Target, DUF6998 domain-containing protein from Pseudomonadota: MALSQVQIIQSLAEALSWFEKELNWGVPQAELRHLSGRIGELYAAMITRGQMALAVNQHGYDVVSADGERISVKTITTSSHVSFNLETFDQVDRVIILRLVVEENEVSIEELLDCKSADARTE
Starting design, a 72-residue minibinder: QEISAEEVERLLDAFAELAERVSGERFRTFDYRILFSAYELLSDPRALELLSESQREWVREGVDRILEYLSR

Co-folded model of the target and the binder:
Amino acid sequence: MALSQVQIIQSLAEALSWFEKELNWGVPQAELRHLSGRIGELYAAMITRGQMALAVNQHGYDVVSADGERISVKTITTSSHVSFNLETFDQVDRVIILRLVVEENEVSIEELLDCKSADARTE
Amino acid sequence: QEISAEEVERLLDAFAELAERVSGERFRTFDYRILFSAYELLSDPRALELLSESQREWVREGVDRILEYLSR
Repeated sequence: MALSQVQIIQSLAEALSWFEKELNWGVPQAELRHLSGRIGELYAAMITRGQMALAVNQHGYDVVSADGERISVKTITTSSHVSFNLETFDQVDRVIILRLVVEENEVSIEELLDCKSADARTE
Repeated sequence: QEISAEEVERLLDAFAELAERVSGERFRTFDYRILFSAYELLSDPRALELLSESQREWVREGVDRILEYLSR
């Protein structure tokens, strides 16, 4: 399903608000990994003027940019490492790694990496 | 349901503040809500009628600048 840019930004704002609500209820950040992943995907779609990947169980990438780049999005909160599935990484053109920064239950997004998949592979 | 001229003015003020911070700080949840509202102004025919042509251009340029900053 294709979303307009307005709908992507709306969804991002709503997901962030939900994340903060869960934190205010005392839910640990680690238990919100599904939501943080969705936030990262929406953010990447916003900044690349792109779309969420359409198919359930899409292999290797999460977002397609306006230029057609297949983007793998990894979103962390407290972890210091990110892993990629080598079986599907050949289907990825670009990697974006984001961190949700939480200070006093207020959330912001920090971009840790945005590069071609070939460059991400050398690390 | 209906956006008023007063609401547009407040939004433009909030948007101006956001645009001034674009180079210095990470965006918080509230900042993304402001960005969404600015986009909505450009998409809503009734809201567009409350903006002058220069205001429409200013908002459009500001949104583009913010997104370019975020995307690096």

Every structure and every judgement of binding below was computed; nothing was tested in the laboratory.

### Design 1: Y39D

The first replacement, Y39D on helix 2 of the binder, was predicted to be advantageous, and it ranked better than the starting design. The starting design had not been placed on the target with any confidence, so the old contacts of Tyr39 cannot be described. In the new model, Asp39 hydrogen-bonded to the target's Gln5 and packed against its Val6. A small, charged side chain probably suits this spot because it can pair with a polar neighbour. Y39D was carried forward, and the design containing it became the parent.

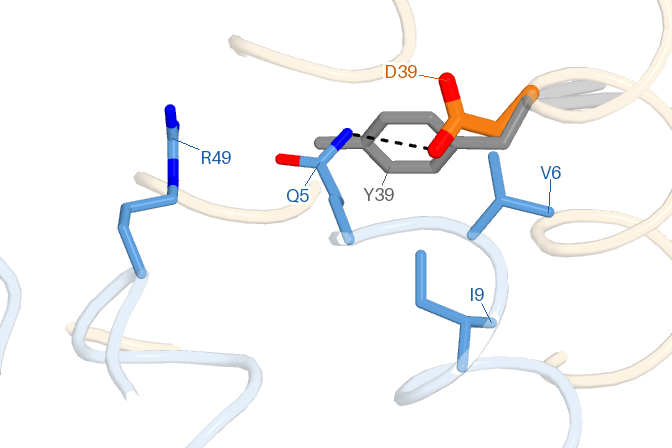
Close-up of Y39D, with the old side chain in gray, the new one in orange and the target's residues, including Gln5 and Val6, in blue. Dashes in these pictures mark polar contacts in a single prediction; the discussion ignores those that don't recur across predictions.

### Design 2: L35N

Replacement L35N, also on helix 2, was predicted to be strongly damaging. In the parent, Leu35 packed against the target's Ile9, one greasy side chain against another. With Asn35 the model no longer settled on a reliable placement, so no new contacts can be read. The likely reason is polarity: asparagine offers little to a hydrophobic partner such as Ile9. The parent was unchanged.

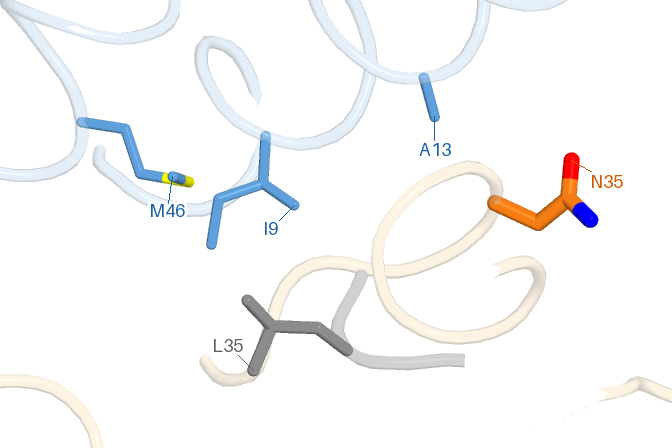
Close-up of L35N laid onto the parent's pose, with the target's Ile9, Ala13 and Met46 drawn.

### Design 3: R33K, L70Y, S71M

This design combined three replacements, R33K on helix 2 with L70Y and S71M on helix 4, and it ranked far worse than the parent. Arg33 had made only marginal contact with the target's Ala13 and Ser17, and Leu70 had been similarly peripheral to Tyr43, Met46, Ile47 and Glu111. Ser71 was better engaged, packing against Ile47. The variant's position on the target became uncertain. Larger side chains at 70 and 71 may have crowded the surface, but the three changes came together and none can be blamed alone. The parent stayed in place.

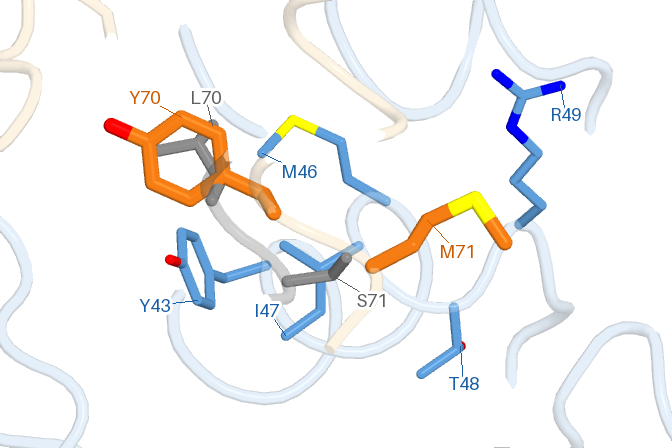
Close-up of L70Y and S71M, with the target's Tyr43, Met46, Ile47, Thr48 and Arg49 drawn.

### Design 4: F30N

Replacement F30N on helix 2 was expected to give a weaker binder, by a plain margin. Phe30 had no lasting contact with the target in the parent, and the variant could not be placed confidently. The interface contacts therefore do not explain the loss. The result is a reminder that a residue can matter to a prediction without visibly touching the target. F30N was not kept.

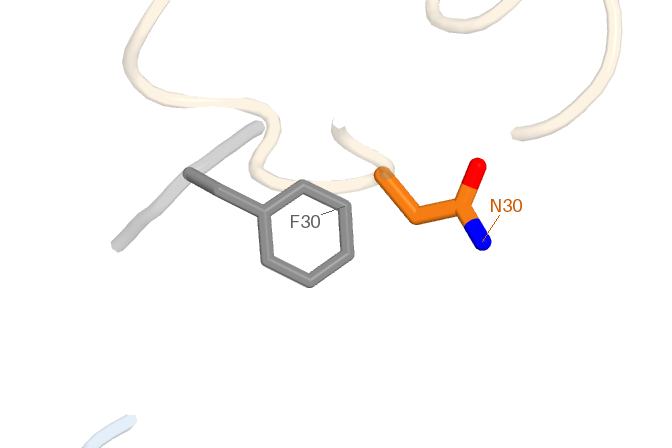
Close-up of F30N laid onto the parent's pose, where no target residue is close enough to be drawn.

### Design 5: Y32M

For Y32M, at the middle of helix 2, the predicted effect was negative and large. Tyr32 was the parent's broadest contact, packing against the target's Leu12, Ala13, Leu16, Tyr43 and Met46. Once it was methionine, the predicted complex lost its definition. Methionine is hydrophobic too, so greasiness alone was apparently not enough; the aromatic ring of tyrosine probably matters here. The parent kept Tyr32.

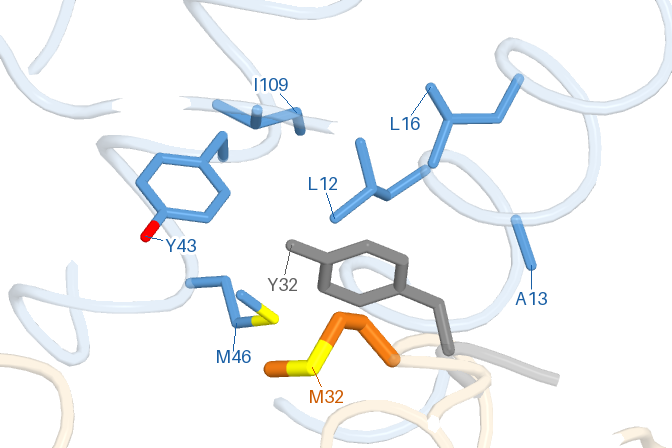
Close-up of Y32M laid onto the parent's pose, with the target's Leu12, Ala13, Leu16, Tyr43, Met46 and Ile109 drawn.

### Design 6: D39K, D64N, S71R

Three replacements, D39K on helix 2 with D64N and S71R on helix 4, together made the modelled interaction much weaker. Asp39 had hydrogen-bonded to the target's Gln5 and packed against Val6, Asp64 had formed a salt bridge with Arg49, and Ser71 had packed against Ile47. None of these contacts could be traced in the variant, which lacked a dependable pose. Removing the negative charge at 64 would abolish the salt bridge, a plausible contribution, though the design cannot separate the three effects. The parent was retained.

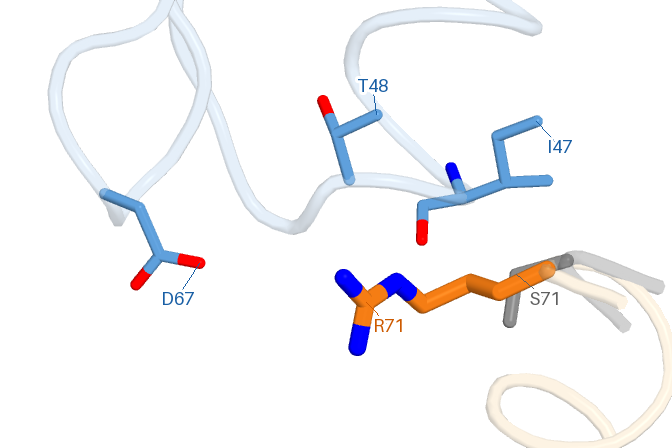
Close-up of S71R, with the target's Ile47, Thr48 and Asp67 drawn.

### Design 7: F36Y

Replacement F36Y on helix 2 was predicted to be damaging, again by a wide margin. Phe36 had packed against the target's Val6, Ile9 and Gln10. Tyrosine keeps the ring and adds a hydroxyl, yet the model of the complex was no longer reliable. The added polar group may be poorly suited to a largely hydrophobic neighbourhood. Phe36 remained in the parent.

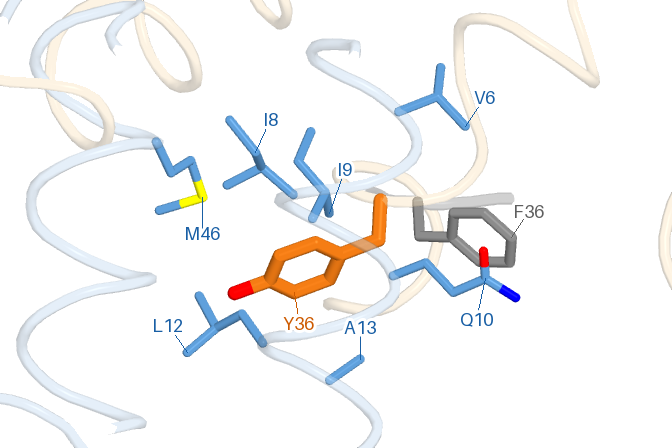
Close-up of F36Y laid onto the parent's pose, with target residues including Val6, Ile9, Gln10 and Ala13 drawn.

### Design 8: L35F

At position 35, L35F ranked far worse than the parent. Leu35 had packed against the target's Ile9, and with phenylalanine in its place no trustworthy arrangement emerged. Phenylalanine is as hydrophobic as the residue it replaced but bulkier, so size is the likelier problem. Taken with L35N, this suggests that the position is sensitive to both polarity and bulk. Leu35 was kept.

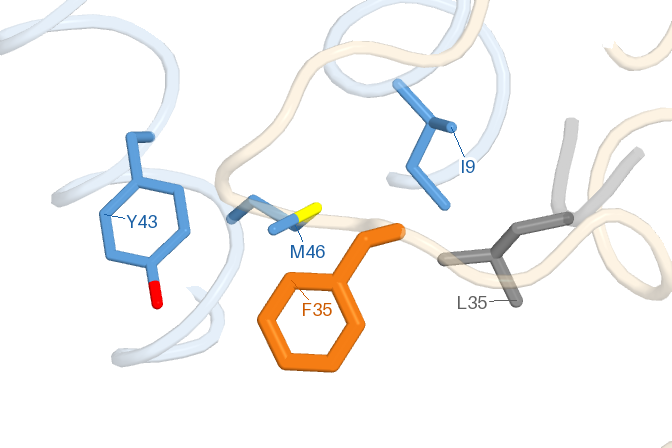
Close-up of L35F laid onto the parent's pose, with the target's Ile9, Tyr43 and Met46 drawn.

### Design 9: R33F

With R33F on helix 2, the design was expected to be a stronger binder than the parent. Arg33 had only grazed the target's Ala13 and Ser17. Phe33 packed against both and also reached Glu14. The gain probably came from the large hydrophobic ring, which covered more of this surface than arginine had. R33F joined Y39D in the new parent.

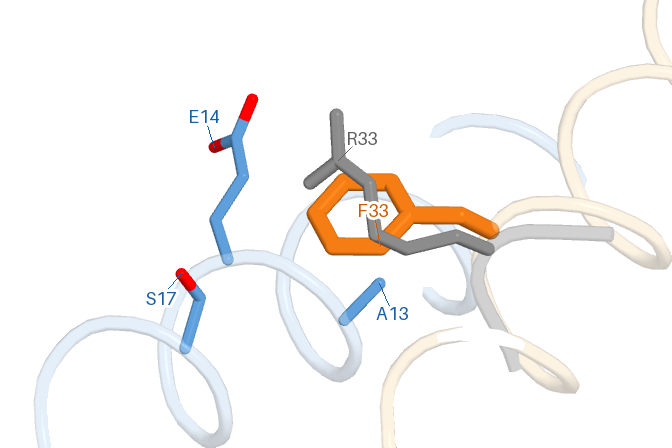
Close-up of R33F, with the target's Ala13, Glu14 and Ser17 drawn.

### Design 10: T29N, Y32R, D64W

The replacements T29N and Y32R on helix 2 and D64W on helix 4 were jointly predicted to be highly damaging. In the parent, Thr29 packed against the target's Leu16 and Ser17 and hydrogen-bonded to Glu20; Tyr32 filled its broad hydrophobic site; and Asp64 held its salt bridge with Arg49. The variant gave no clear binding mode. Placing a charged arginine among the greasy partners of Tyr32 is a likely liability, but its share of the loss is unknown. The parent did not change.

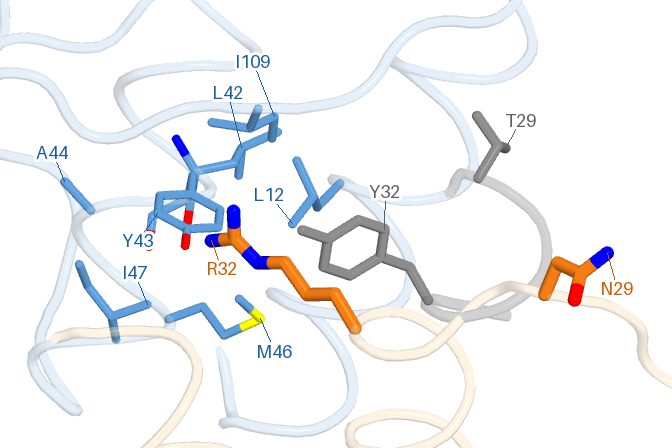
Close-up of T29N and Y32R laid onto the parent's pose, with target residues including Leu12, Tyr43, Met46 and Ile109 drawn.

### Design 11: F27Y, E40A, D64N

Here F27Y, in a loop, was combined with E40A on helix 2 and D64N on helix 4, and the design ranked far worse. Phe27 had sat at the margin of the target's Val107, Ser108 and Ile109, Glu40 had packed against Val6, and Asp64 had bridged to Arg49. The new complex was not confidently modelled. Loss of the charge at 64 is again a possible cause, since asparagine cannot form that salt bridge, but the other two changes cannot be excluded. All three were dropped.

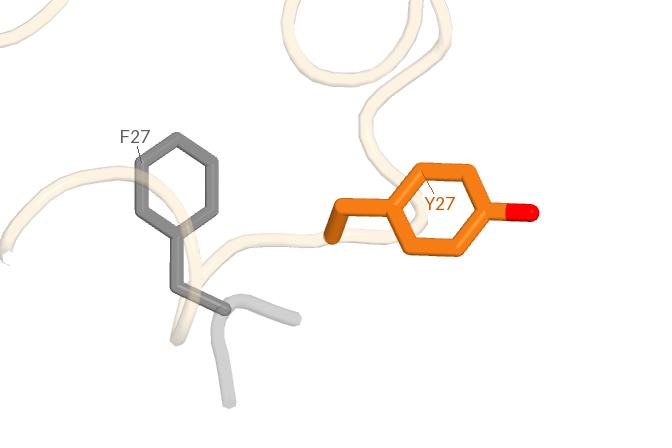
Close-up of F27Y laid onto the parent's pose, where no target residue is close enough to be drawn.

### Design 12: Y32V, F33N

Replacing two neighbours on helix 2, Y32V and F33N, had a strongly negative predicted effect. Tyr32 had packed against Leu12, Ala13, Leu16, Tyr43 and Met46 of the target, and Phe33 against Ala13, Glu14 and Ser17. Afterwards the binder had no settled position. Both changes removed an aromatic ring from the interface, which probably cost packing, although the two contributions cannot be divided. The parent kept both rings.

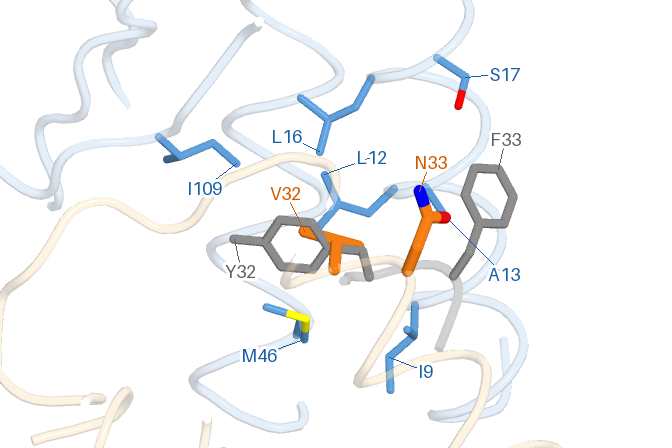
Close-up of Y32V and F33N, with target residues including Leu12, Ala13, Leu16, Ser17 and Met46 drawn.

### Design 13: F36I

Replacement F36I was predicted to be tolerated, ranking about level with the parent. Ile36 still packed against the target's Ile9 and Gln10 but no longer against Val6. Elsewhere, Tyr32 gained Ile9 and lost Tyr43, Leu70 gained Met46, and Ser71 gained a hydrogen bond to Arg49, while Arg26 lost a salt bridge with Glu103 and Leu35 lost Ile9. These gains and losses may have roughly cancelled. With no clear benefit, F36I was not carried forward.

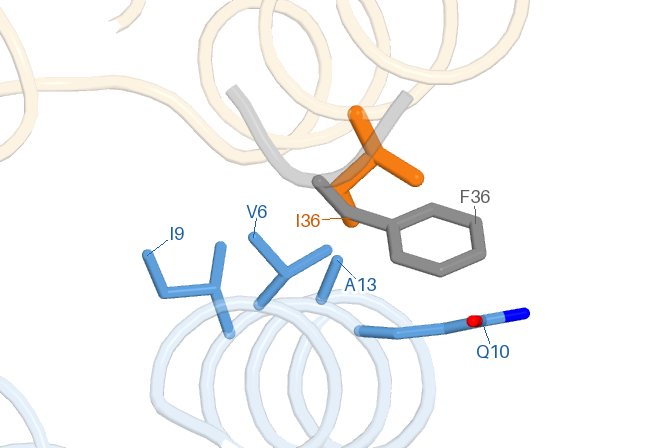
Close-up of F36I, with the target's Val6, Ile9, Gln10 and Ala13 drawn.

### Design 14: R10A, F36G, S71A

This design carried R10A on helix 1, F36G on helix 2 and S71A on helix 4, and the modelled interaction became stronger than the parent's. Residue 10 had no lasting target contact before or after. Gly36 kept only slight contact with Val6, Ile9 and Gln10, far less than Phe36 had made, while Ala71 still packed against Ile47. Glu40 gained a hydrogen bond to Gln10. The contacts do not clearly explain the improvement, and it cannot be assigned to any one replacement. All three entered the new parent.

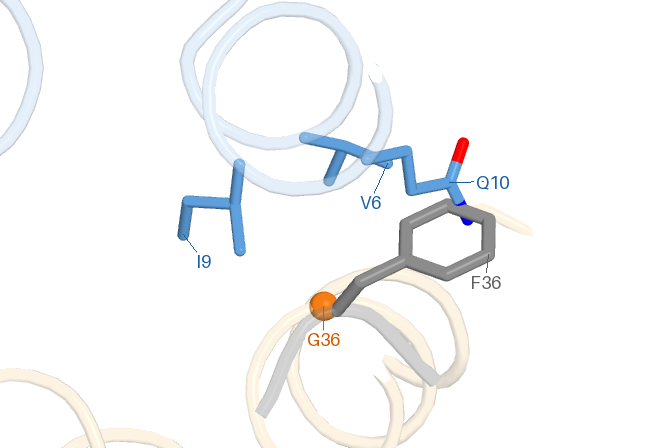
Close-up of F36G, with the target's Val6, Ile9 and Gln10 drawn.

### Design 15: E17A

Replacement E17A on helix 1 was predicted to be neutral. Neither Glu17 nor Ala17 made lasting contact with the target, which fits the absence of any clear change. The parent went forward without it.

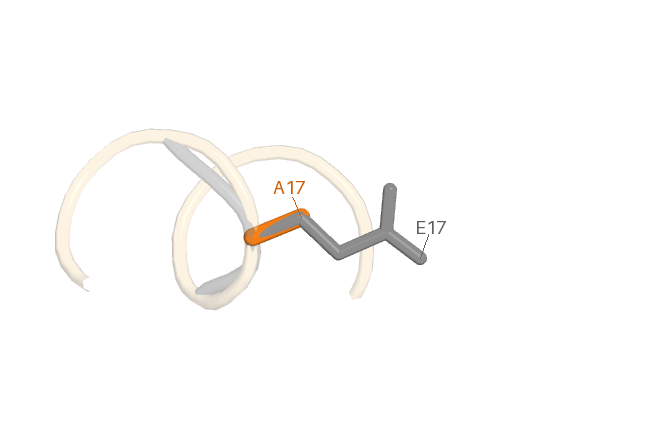
Close-up of E17A, where no target residue is close enough to be drawn.

### Design 16: E40A, S43E

The paired replacements E40A and S43E, both on helix 2, were predicted to be advantageous. Ala40 still packed against the target's Val6 but gave up the hydrogen bond that Glu40 had made to Gln10. Glu43 packed against Val6, where Ser43 had made only fleeting contact. The longer side chain at 43 may have compensated for the lost bond, though the pair was never separated. Both changes were kept in the new parent.

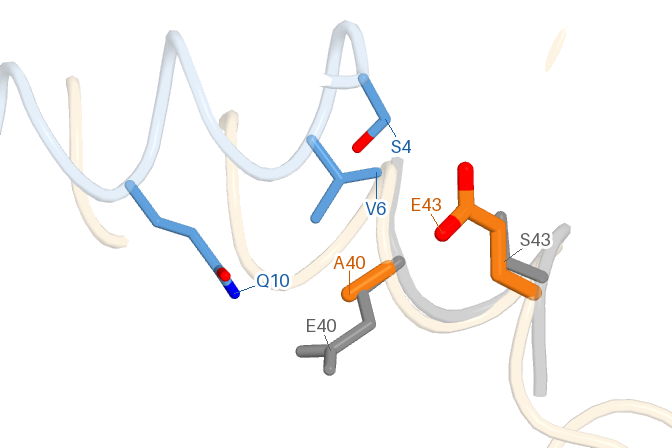
Close-up of E40A and S43E, with the target's Ser4, Val6 and Gln10 drawn.

### Design 17: Y32L, L67V

Y32L on helix 2 and L67V on helix 4 together were expected to make a much weaker binder. Tyr32 had retained its broad packing, and Leu67 had packed against the target's Gln5, Met46 and Arg49. The variant could not be docked with confidence. Both new residues are hydrophobic, but leucine lacks tyrosine's ring and valine is smaller than leucine, so lost packing is a reasonable suspicion. The parent stood.

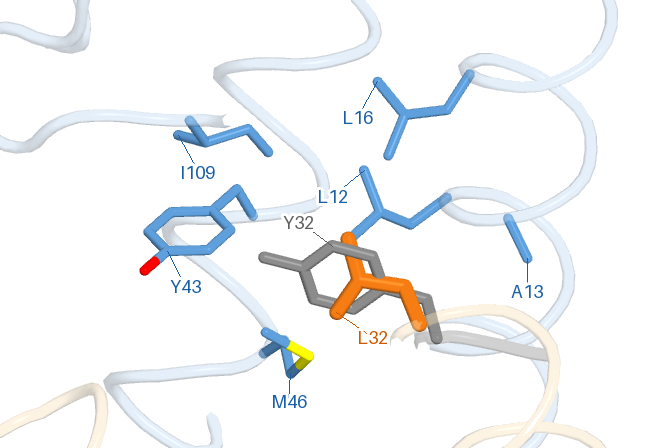
Close-up of Y32L, with the target's Leu12, Ala13, Leu16, Tyr43, Met46 and Ile109 drawn.

### The best design

The best design was the parent left by E40A and S43E. It also carried Y39D, R33F, R10A, F36G and S71A, and it ranked far better than the starting design, with a confidently predicted interface.

Final design: QEISAEEVEALLDAFAELAERVSGERFRTFDYFILGSADALLEDPRALELLSESQREWVREGVDRILEYLAR

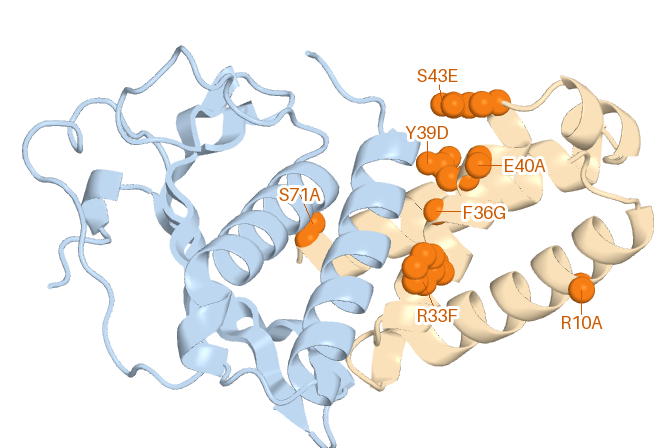
The whole final complex, with the target in pale blue, the binder in pale orange and the side chains that differ from the start as orange spheres.

### What this target wants from a binder

The predictions favor a binder whose helix 2 lies against the target's hydrophobic surface. Tyr32 is its centre, touching Leu12, Ala13, Leu16, Tyr43 and Met46. Methionine alone was damaging there, and arginine, valine and leucine all failed in combinations, so an aromatic residue looks the safest choice. Phenylalanine suits position 33, beside Ala13, Glu14 and Ser17. Position 35 favors leucine against Ile9; asparagine and phenylalanine both did badly.

Around this core, the predictions favor Asp39 near Gln5 and Val6. Asp64 is probably worth keeping for Arg49, which it meets in the final model through both a salt bridge and a backbone hydrogen bond, although it was changed only alongside other residues. The same caution applies to Thr29 and Leu67. At 71, alanine was accepted in a successful combination, while methionine and arginine appeared only in failed ones, so a small residue seems prudent.

More contact was not always better. At 36, isoleucine was tolerated and glycine was part of an improved design, yet tyrosine was damaging. Alanine at 40 with glutamate at 43 also did well as a pair. The main things to avoid are polar or bulky replacements at 35, loss of the ring at 32, and the assumption that a residue without target contact is free to change: E17A was neutral, but F30N was not.